User: The target is a DUF4258 domain-containing protein, or possibly one domain of it, and its site spans helix, strand and loop residues. The binder is an antibody Fv, numbered sequentially along each chain.

Target: MKIKYTTHAEERISCRFIKKEWVRKAINNPDKTIDVKNGKKQAIKKINSDKISVIYAEENNEIVVVTVYWGE

Starting design: VH: QVQLVQSGAEVKKPGASVKVSCKASGYTFTENGMHWVRQAPGQGLEWMGRINPKNGDTKYAPRLQDRVTMTRDTSTSTVYMELSSLRSEDTAVYYCARDNKKNLSLDYWGQGTTVTVSS VL: DVVMTQSPLSLPVTLGQPASISCKSSQSLTYGGVPTDLNWFQQRPGQSPRRLIYEASNRASGVPDRFSGSGSGTDFTLKISRVEAEDVGVYYCMQNLQLPYTFGQGTRLEIK

Predicted complex (target, then binder):
């Protein structure tokens, strides 16, 4: 499934020093996935000694990353 | 201990430019963003922009984007803010502030640099 | 731009009494499942701003526990449970949801 990023997600990935490689790992092989508001999902993945959360939606057979942050 | 040490006070005439420096220590310079915030006398805080010190990417406040330039020198762990075409309303204290990469808050601030623009 | 509105702008307080400062944003800073992008800063007379609270309610390291933050959506509050003389200064809220980052006008806290 193709992964797209909103402008907001791109900015948060950059300013939070998160690699898109880690975002792809979280989406493709999460440690945990949670349903969150507005039909979105939260993928959680351990990265080094911390974890990232990827908030995404599934639209038109694509994954749209809405934001990414450190922690759960 | 994180420290941000800024260059000294400046007095400028209208139409000139000023370049303020901010030297970082106590952390890995390229792993946190750096912001500039100014405060006119007796006024509140105005965000001016940010720089990613790893790759040099910048974002500026729309009100200032045609007059402000932010750069960095990774070899000296120093960020620079240059403001051109100065006006009297640019008289302010200019602060650098470190971006906490996890929560994006401004967790450490420099001591401030007073820039006075007068004819 | 997100407009941040603080009230009151001036806050005289008796030493040892509580103080409460309101901050209201022109759009929601809460985004389900995501930490809230609201911060509080203190600026003592003649000093640089100092971070007090991040993510609406998390106290920064070294900040006394008499300071607390709360709120969600568009309405946020900073509380000082017992005001001390060293708390004199101006308090600012700031949103970091979107660029440009924007600050409230400031609340001047004074001992009466």
């Amino acid at each position: 499934m193709k992964i797209k990023y909103t402008t907001h997600a791109e900015e948060r990935i950059s300013c939070r020093f998160i690699k898109k490689e880690w975002v792809r790992k979280a989406i493709n092989n999460p440690d945990k996935t949670i349903d969150v508001k507005n039909g979105k999902k939260q993928a959680i993945k351990k990265i080094n000694s911390d974890k990232i959360s990827v908030i995404y939606a599934e639209e038109n057979n694509e994954i749209v990353v809405v934001t990414v942050y450190w922690g759960e | 201990q994180v420290q941000l040490v800024q260059s000294g006070a400046e007095v400028k005439k209208p139409g000139a430019s000023v370049k303020v420096s901010c030297k970082a220590s106590g952390y890995t310079f390229t792993e946190n963003g750096m912001h500039w915030v100014r405060q006119a006398p007796g006024q509140g805080l105005e965000w001016m922009g940010r720089i990613n010190p790893k790759n040099g990417d910048t974002k500026y406040a729309p009100r200032l984007q045609d007059r402000v330039t932010m750069t960095r020198d990774t070899s000296t762990s120093t960020v620079y803010m240059e403001l051109s075409s100065l006006r009297s309303e640019d008289t302010a204290v200019y602060y650098c502030a470190r971006d906490n990469k996890k929560n994006l808050s401004l967790d450490y601030w420099g001591q401030g640099t007073t820039v006075t623009v007068s004819s | 731009d997100v407009v941040m509105t603080q009230s009151p702008l001036s806050l005289p307080v008796t030493l040892g009494q509580p103080a409460s400062i309101s901050c209201k944003s022109s759009q929601s800073l809460t985004y389900g499942g995501v930490p809230t992008d609201l911060n509080w800063f203190q600026q003592r007379p003649g000093q640089s701003p100092r971070r007090l609270i991040y993510e609406a309610s998390n106290r920064a390291s070294g900040v006394p526990d008499r300071f607390s933050g709360s709120g969600s959506g568009t309405d946020f509050t900073l509380k000082i449970s017992r005001v001390e003389a060293e708390d004199v200064g101006v308090y600012y809220c700031m949103q970091n949801l979107q660029l440009p980052y924007t600050f409230g006008q400031g609340t001047r806290l004074e001992i009466k």

How do they meet?

Advisor: All structures and binding effects here are computed predictions, not experimental results. Heavy-chain L104 lies against the target's helical R12, C15 and R16. Target R12 also forms a salt bridge with light-chain D37 and hydrogen bonds with the backbone of light-chain N96 and L97. Heavy-chain N52 and K101 rest on target F17, heavy-chain K102 reaches target D50 and W70, and CDR-L1 covers the strand surface around target Y69.

User: What happens in the first trial, heavy-chain N52R?

Advisor: It is predicted to destabilize the complex greatly. The CDR-H2 asparagine sits against target F17, whereas the arginine variant has no reliable modelled pose. A long, charged side chain may not fit there. The start remains the incumbent, the best design so far.

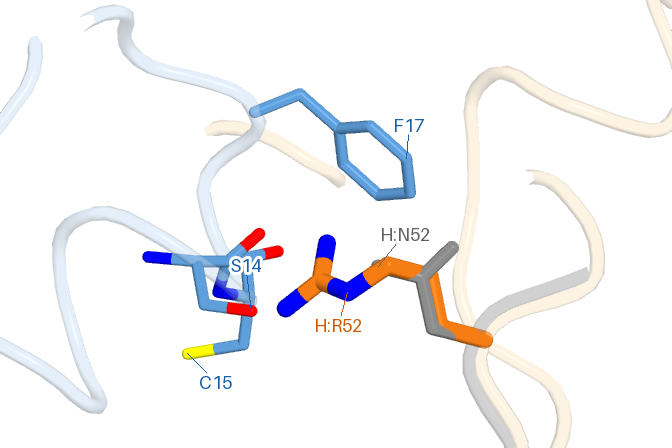
Heavy-chain N52R is overlaid on the earlier pose, with the old side chain gray, the new one orange and target S14, C15 and F17 blue. Dashes in these pictures mark polar contacts in a single prediction; the text goes by what most predictions agree on, which may be fewer bonds.

User: And light-chain N96E?

Advisor: Binding is predicted to be severely impaired. The CDR-L3 asparagine bonds to target R12 through its backbone, but the glutamate variant cannot be placed with confidence. Its added length or charge may disturb the loop, even with a positive partner nearby.

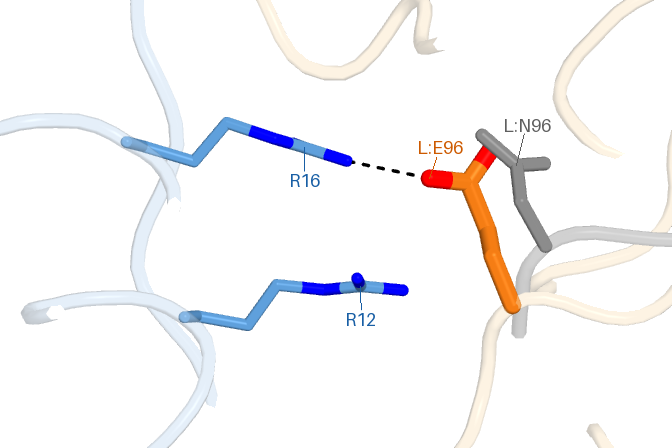
Light-chain N96E is shown with target R12 and R16.

User: What about heavy-chain N52Y?

Advisor: This is also predicted to destabilize the complex greatly. Tyrosine could in principle stack on target F17, which the asparagine contacts, yet no dependable pose emerges. Together with arginine, this suggests limited room.

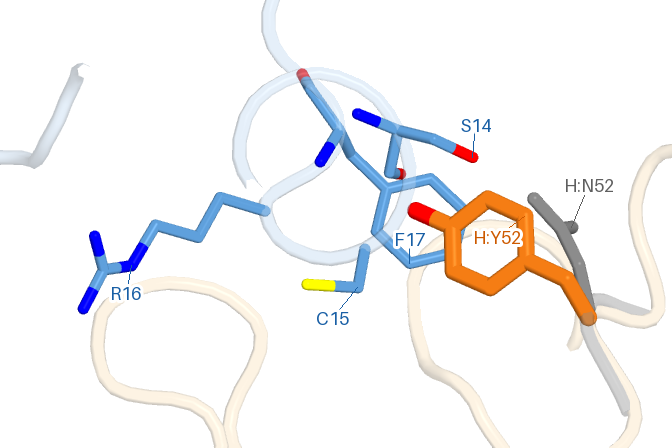
Heavy-chain N52Y is overlaid on the earlier pose beside target S14, C15, R16 and F17.

User: How does light-chain N96T fare?

Advisor: It is predicted to improve binding and becomes the incumbent. Threonine keeps the backbone hydrogen bond to target R12, and light-chain D37 gains a salt bridge with target R16. A compact, neutral, branched side chain may settle the loop in a way glutamate cannot.

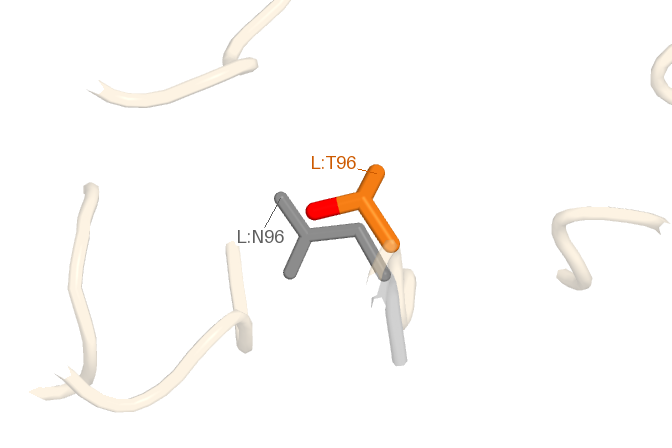
Light-chain N96T is shown with no target residue near enough to draw.

User: What does heavy-chain R50Y do?

Advisor: Predicted binding stays about the same, so the incumbent stands. This CDR-H2 arginine grazes target E11 and C15, and tyrosine grazes only C15, so there seems little to lose.

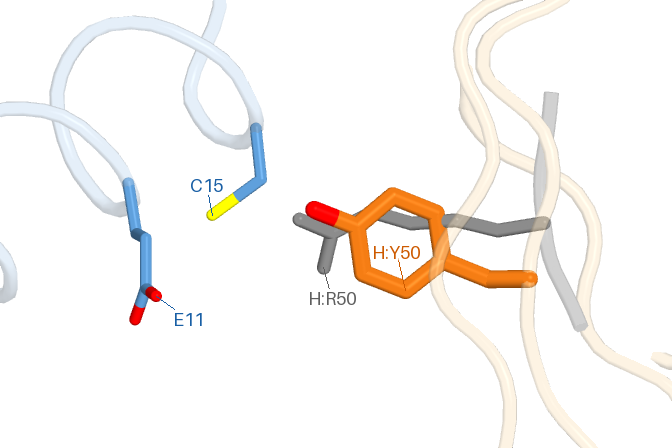
Heavy-chain R50Y appears beside target E11 and C15.

User: And heavy-chain E31M?

Advisor: The swap is predicted to impair binding and is dropped. Both side chains only brush target F17 from CDR-H1, so the contacts do not explain the loss.

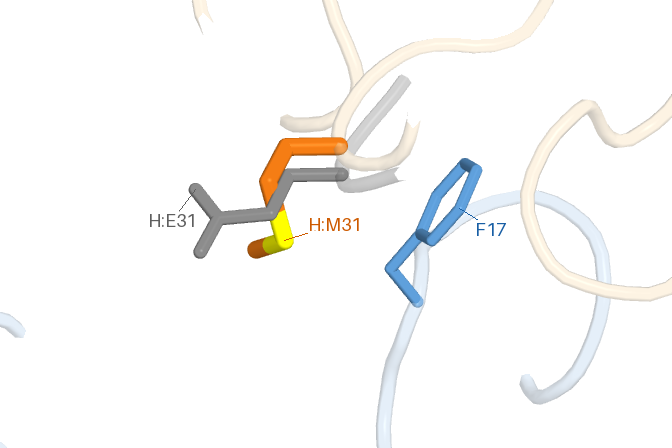
Heavy-chain E31M is shown near target F17.

User: What about light-chain Y101V?

Advisor: It is predicted to destabilize the complex. The CDR-L3 tyrosine lightly touches target R12, while valine makes no lasting target contact. The larger ring may help enclose that arginine or support the neighbouring loops.

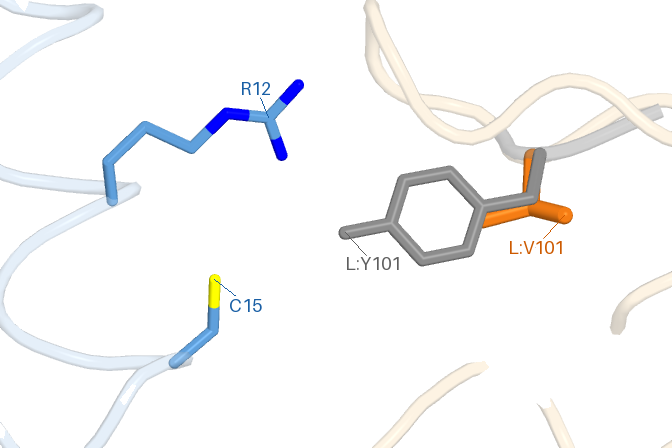
Light-chain Y101V appears with target R12 and C15.

User: How does light-chain L97K compare?

Advisor: Predicted stability is essentially unchanged, and leucine stays. In the incumbent, this CDR-L3 residue only skims target H8 and R12. Lysine hydrogen bonds to R12 through its backbone, an interaction that needs no particular side chain.

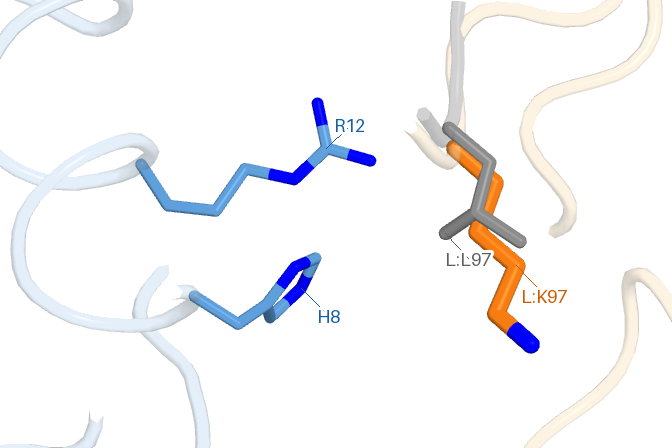
Light-chain L97K is shown with target H8 and R12.

User: What happens with heavy-chain N32Q?

Advisor: It is predicted to stabilize the complex and joins light-chain N96T in the incumbent. Glutamine extends the same amide by one carbon, but both residues make only glancing contact with target F17 from CDR-H1. The contacts leave the gain unexplained.

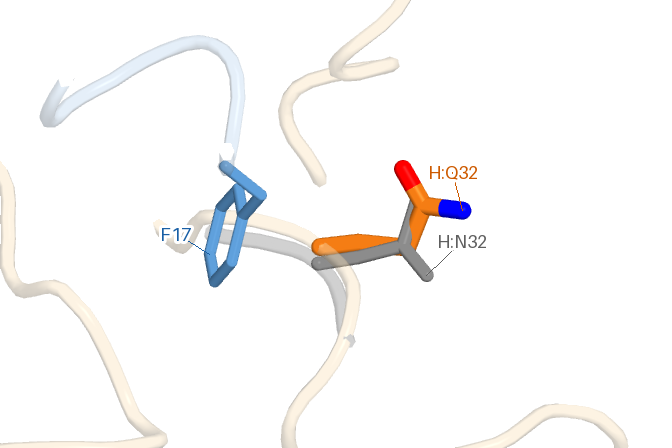
Heavy-chain N32Q appears near target F17.

User: And heavy-chain R50V?

Advisor: Binding is predicted to hold level, so the swap is not kept. In this incumbent the arginine forms a salt bridge with target E11. Valine has no steady hold on the target, while the backbone of heavy-chain K102 gains a hydrogen bond to target R16. Either these changes offset each other or the bridge may contribute little.

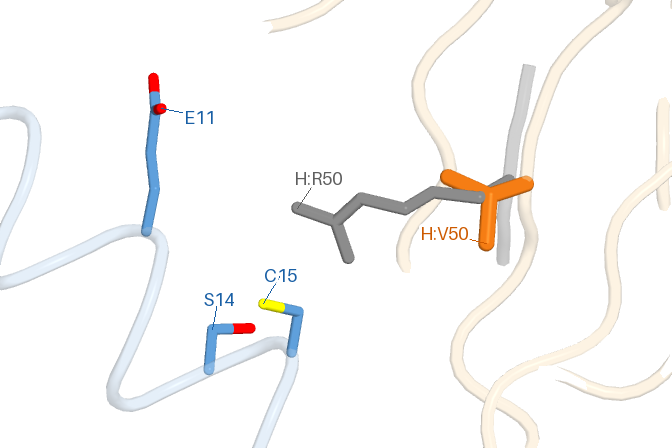
Heavy-chain R50V is shown with target E11, S14 and C15.

User: What does heavy-chain D99L do?

Advisor: It is predicted to improve binding greatly and is carried into the incumbent. The CDR-H3 aspartate has no persistent target contact, and leucine just brushes target C15. Elsewhere, the backbones of heavy-chain K101 and K102 gain hydrogen bonds to target R16, which loses its salt bridge with light-chain D37. Replacing a charge with a hydrophobic side chain may reshape CDR-H3 so that its backbone meets R16 better.

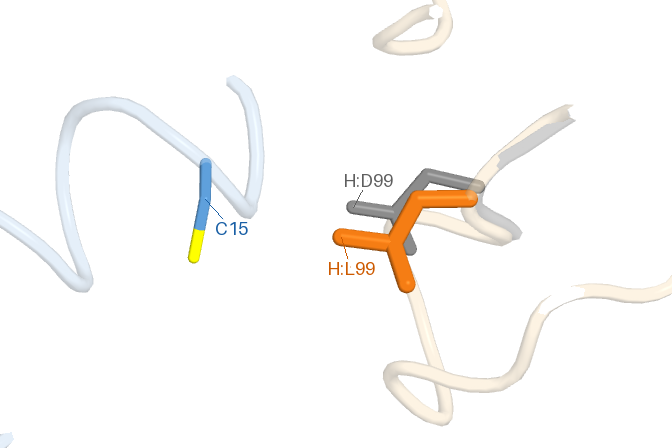
Heavy-chain D99L appears beside target C15.

User: How about light-chain Y31W?

Advisor: Little change in binding is predicted, and the incumbent stands. The CDR-L1 tyrosine now only grazes target K40. Tryptophan spreads across target V36, K37, K40 and I55, and light-chain V34 also settles against I55, but the wider contact brings no evident benefit.

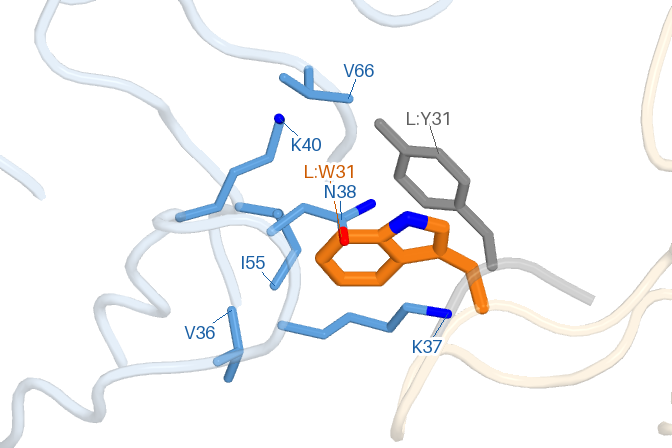
Light-chain Y31W is shown with target residues including V36, K37, K40 and I55.

User: And heavy-chain E31Y?

Advisor: The complex is predicted to be about as stable, so glutamate stays. Tyrosine touches target F17 as lightly as glutamate does. Since it also removes the negative charge, charge loss alone is unlikely to explain the methionine result.

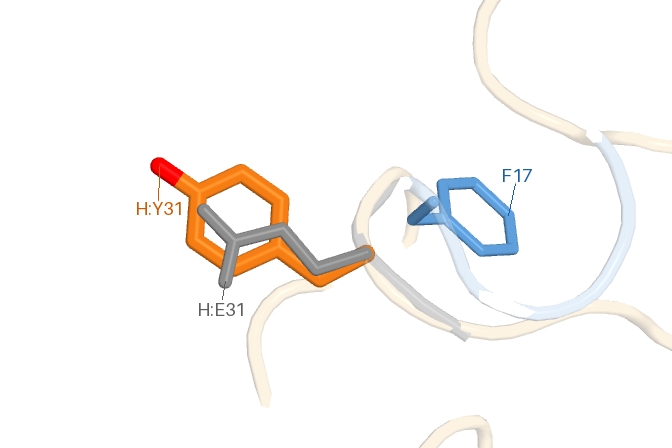
Heavy-chain E31Y appears near target F17.

User: What happens with heavy-chain L104W?

Advisor: Predicted binding is much the same, and the swap is set aside. Tryptophan covers target R12, C15 and R16 from CDR-H3, as leucine does. Heavy-chain R50 gains packing against target C15, and heavy-chain N52 gains hydrogen bonding to target S14. The patch seems to accept a larger hydrophobic group without rewarding it.

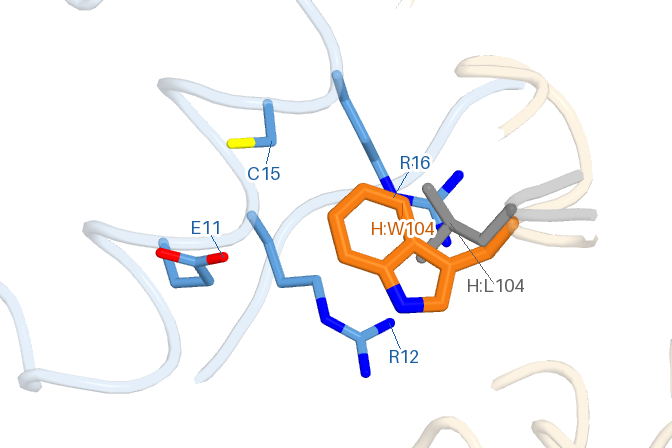
Heavy-chain L104W is shown with target E11, R12, C15 and R16.

User: How does heavy-chain K102R fare?

Advisor: It is predicted to be neutral, so lysine remains. Both CDR-H3 residues form a salt bridge with target D50, lean on W70 and bond to R16 through their backbone. Either long, positive side chain appears to serve.

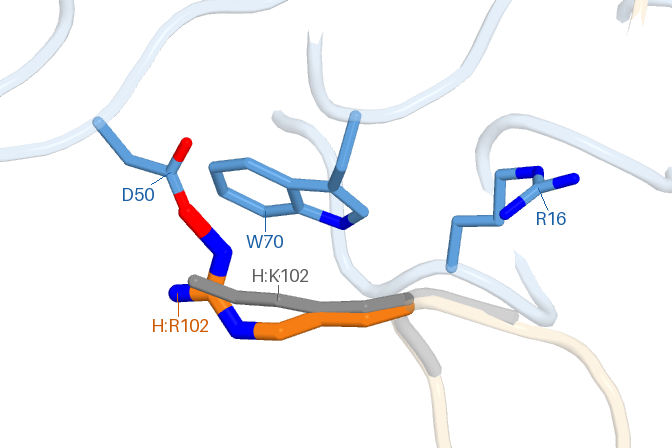
Heavy-chain K102R appears with target R16, D50 and W70.

User: And heavy-chain L104R?

Advisor: This swap is predicted to destabilize the complex severely. Arginine still lies against target R12 and R16, but brings its positive charge close to theirs and gives up leucine's packing with C15. Heavy-chain K101 and K102 lose their backbone bonds to R16, although light-chain D37 regains its bridge there. Since bulky tryptophan is tolerated, repulsion is a likelier cause than size.

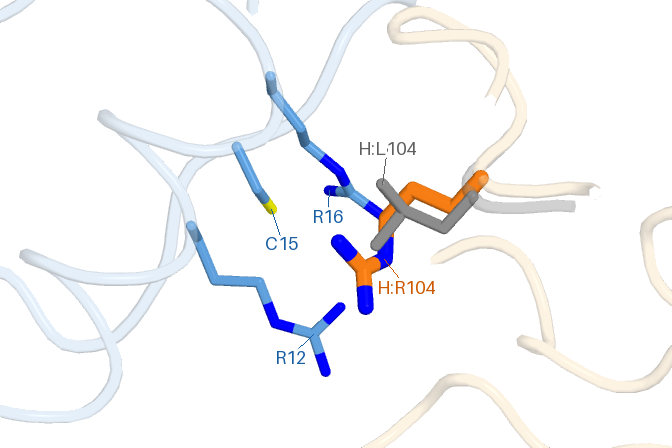
Heavy-chain L104R is shown with target R12, C15 and R16.

User: What about light-chain L97E?

Advisor: No appreciable change in binding is predicted, and the incumbent stands. Glutamate keeps the backbone bond that leucine now makes to target R12 and adds a salt bridge to it. Light-chain Y31 gains packing against target K40, and light-chain D37 bridges to target R16. The cost of stripping water from these charges may cancel their attraction.

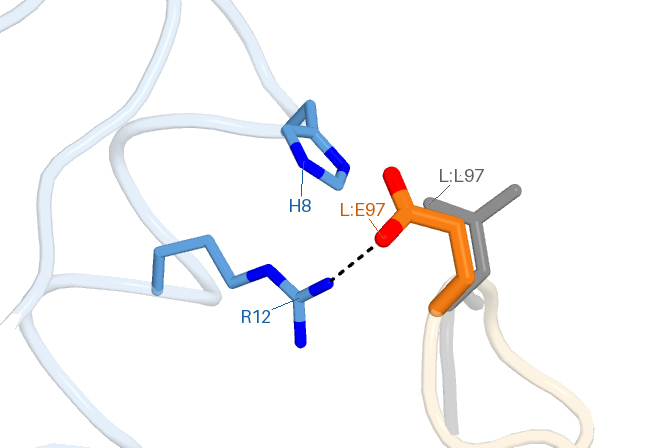
Light-chain L97E appears beside target H8 and R12.

User: Which design ranks highest overall?

Advisor: The incumbent carrying light-chain N96T, heavy-chain N32Q and heavy-chain D99L is predicted to bind far better than the start, and its interface is modelled with confidence.

Its sequence: VH: QVQLVQSGAEVKKPGASVKVSCKASGYTFTEQGMHWVRQAPGQGLEWMGRINPKNGDTKYAPRLQDRVTMTRDTSTSTVYMELSSLRSEDTAVYYCARLNKKNLSLDYWGQGTTVTVSS VL: DVVMTQSPLSLPVTLGQPASISCKSSQSLTYGGVPTDLNWFQQRPGQSPRRLIYEASNRASGVPDRFSGSGSGTDFTLKISRVEAEDVGVYYCMQTLQLPYTFGQGTRLEIK

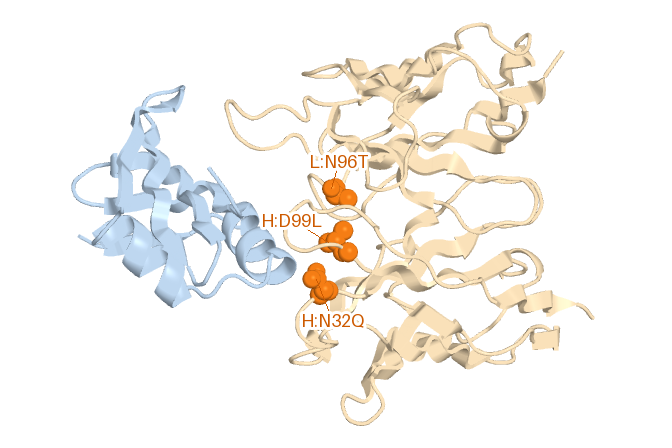
The whole final complex shows the target in pale blue, the binder in pale orange and the side chains that differ from the start as orange spheres.

User: What does this target want from a binder?

Advisor: The predictions favor an interface built around target R12, C15 and R16. That means a hydrophobic side chain, leucine or tryptophan, at heavy-chain 104, with acidic light-chain D37 and the backbones of light-chain 96 and 97 holding R12, and the backbones of heavy-chain 101 and 102 holding R16. Around this core, small heavy-chain N52 meets target F17, lysine or arginine at heavy-chain 102 meets target D50 and W70, and light-chain V34 and P35 cover target Y69.

They also favor threonine at light-chain 96, glutamine at heavy-chain 32 and leucine at heavy-chain 99, whose side chains may act by shaping the loops. They disfavor positive charge at heavy-chain 104, bulk at heavy-chain 52, methionine at heavy-chain 31, glutamate at light-chain 96 and valine in place of light-chain Y101. Extra packing or an extra salt bridge does not by itself ensure better predicted binding.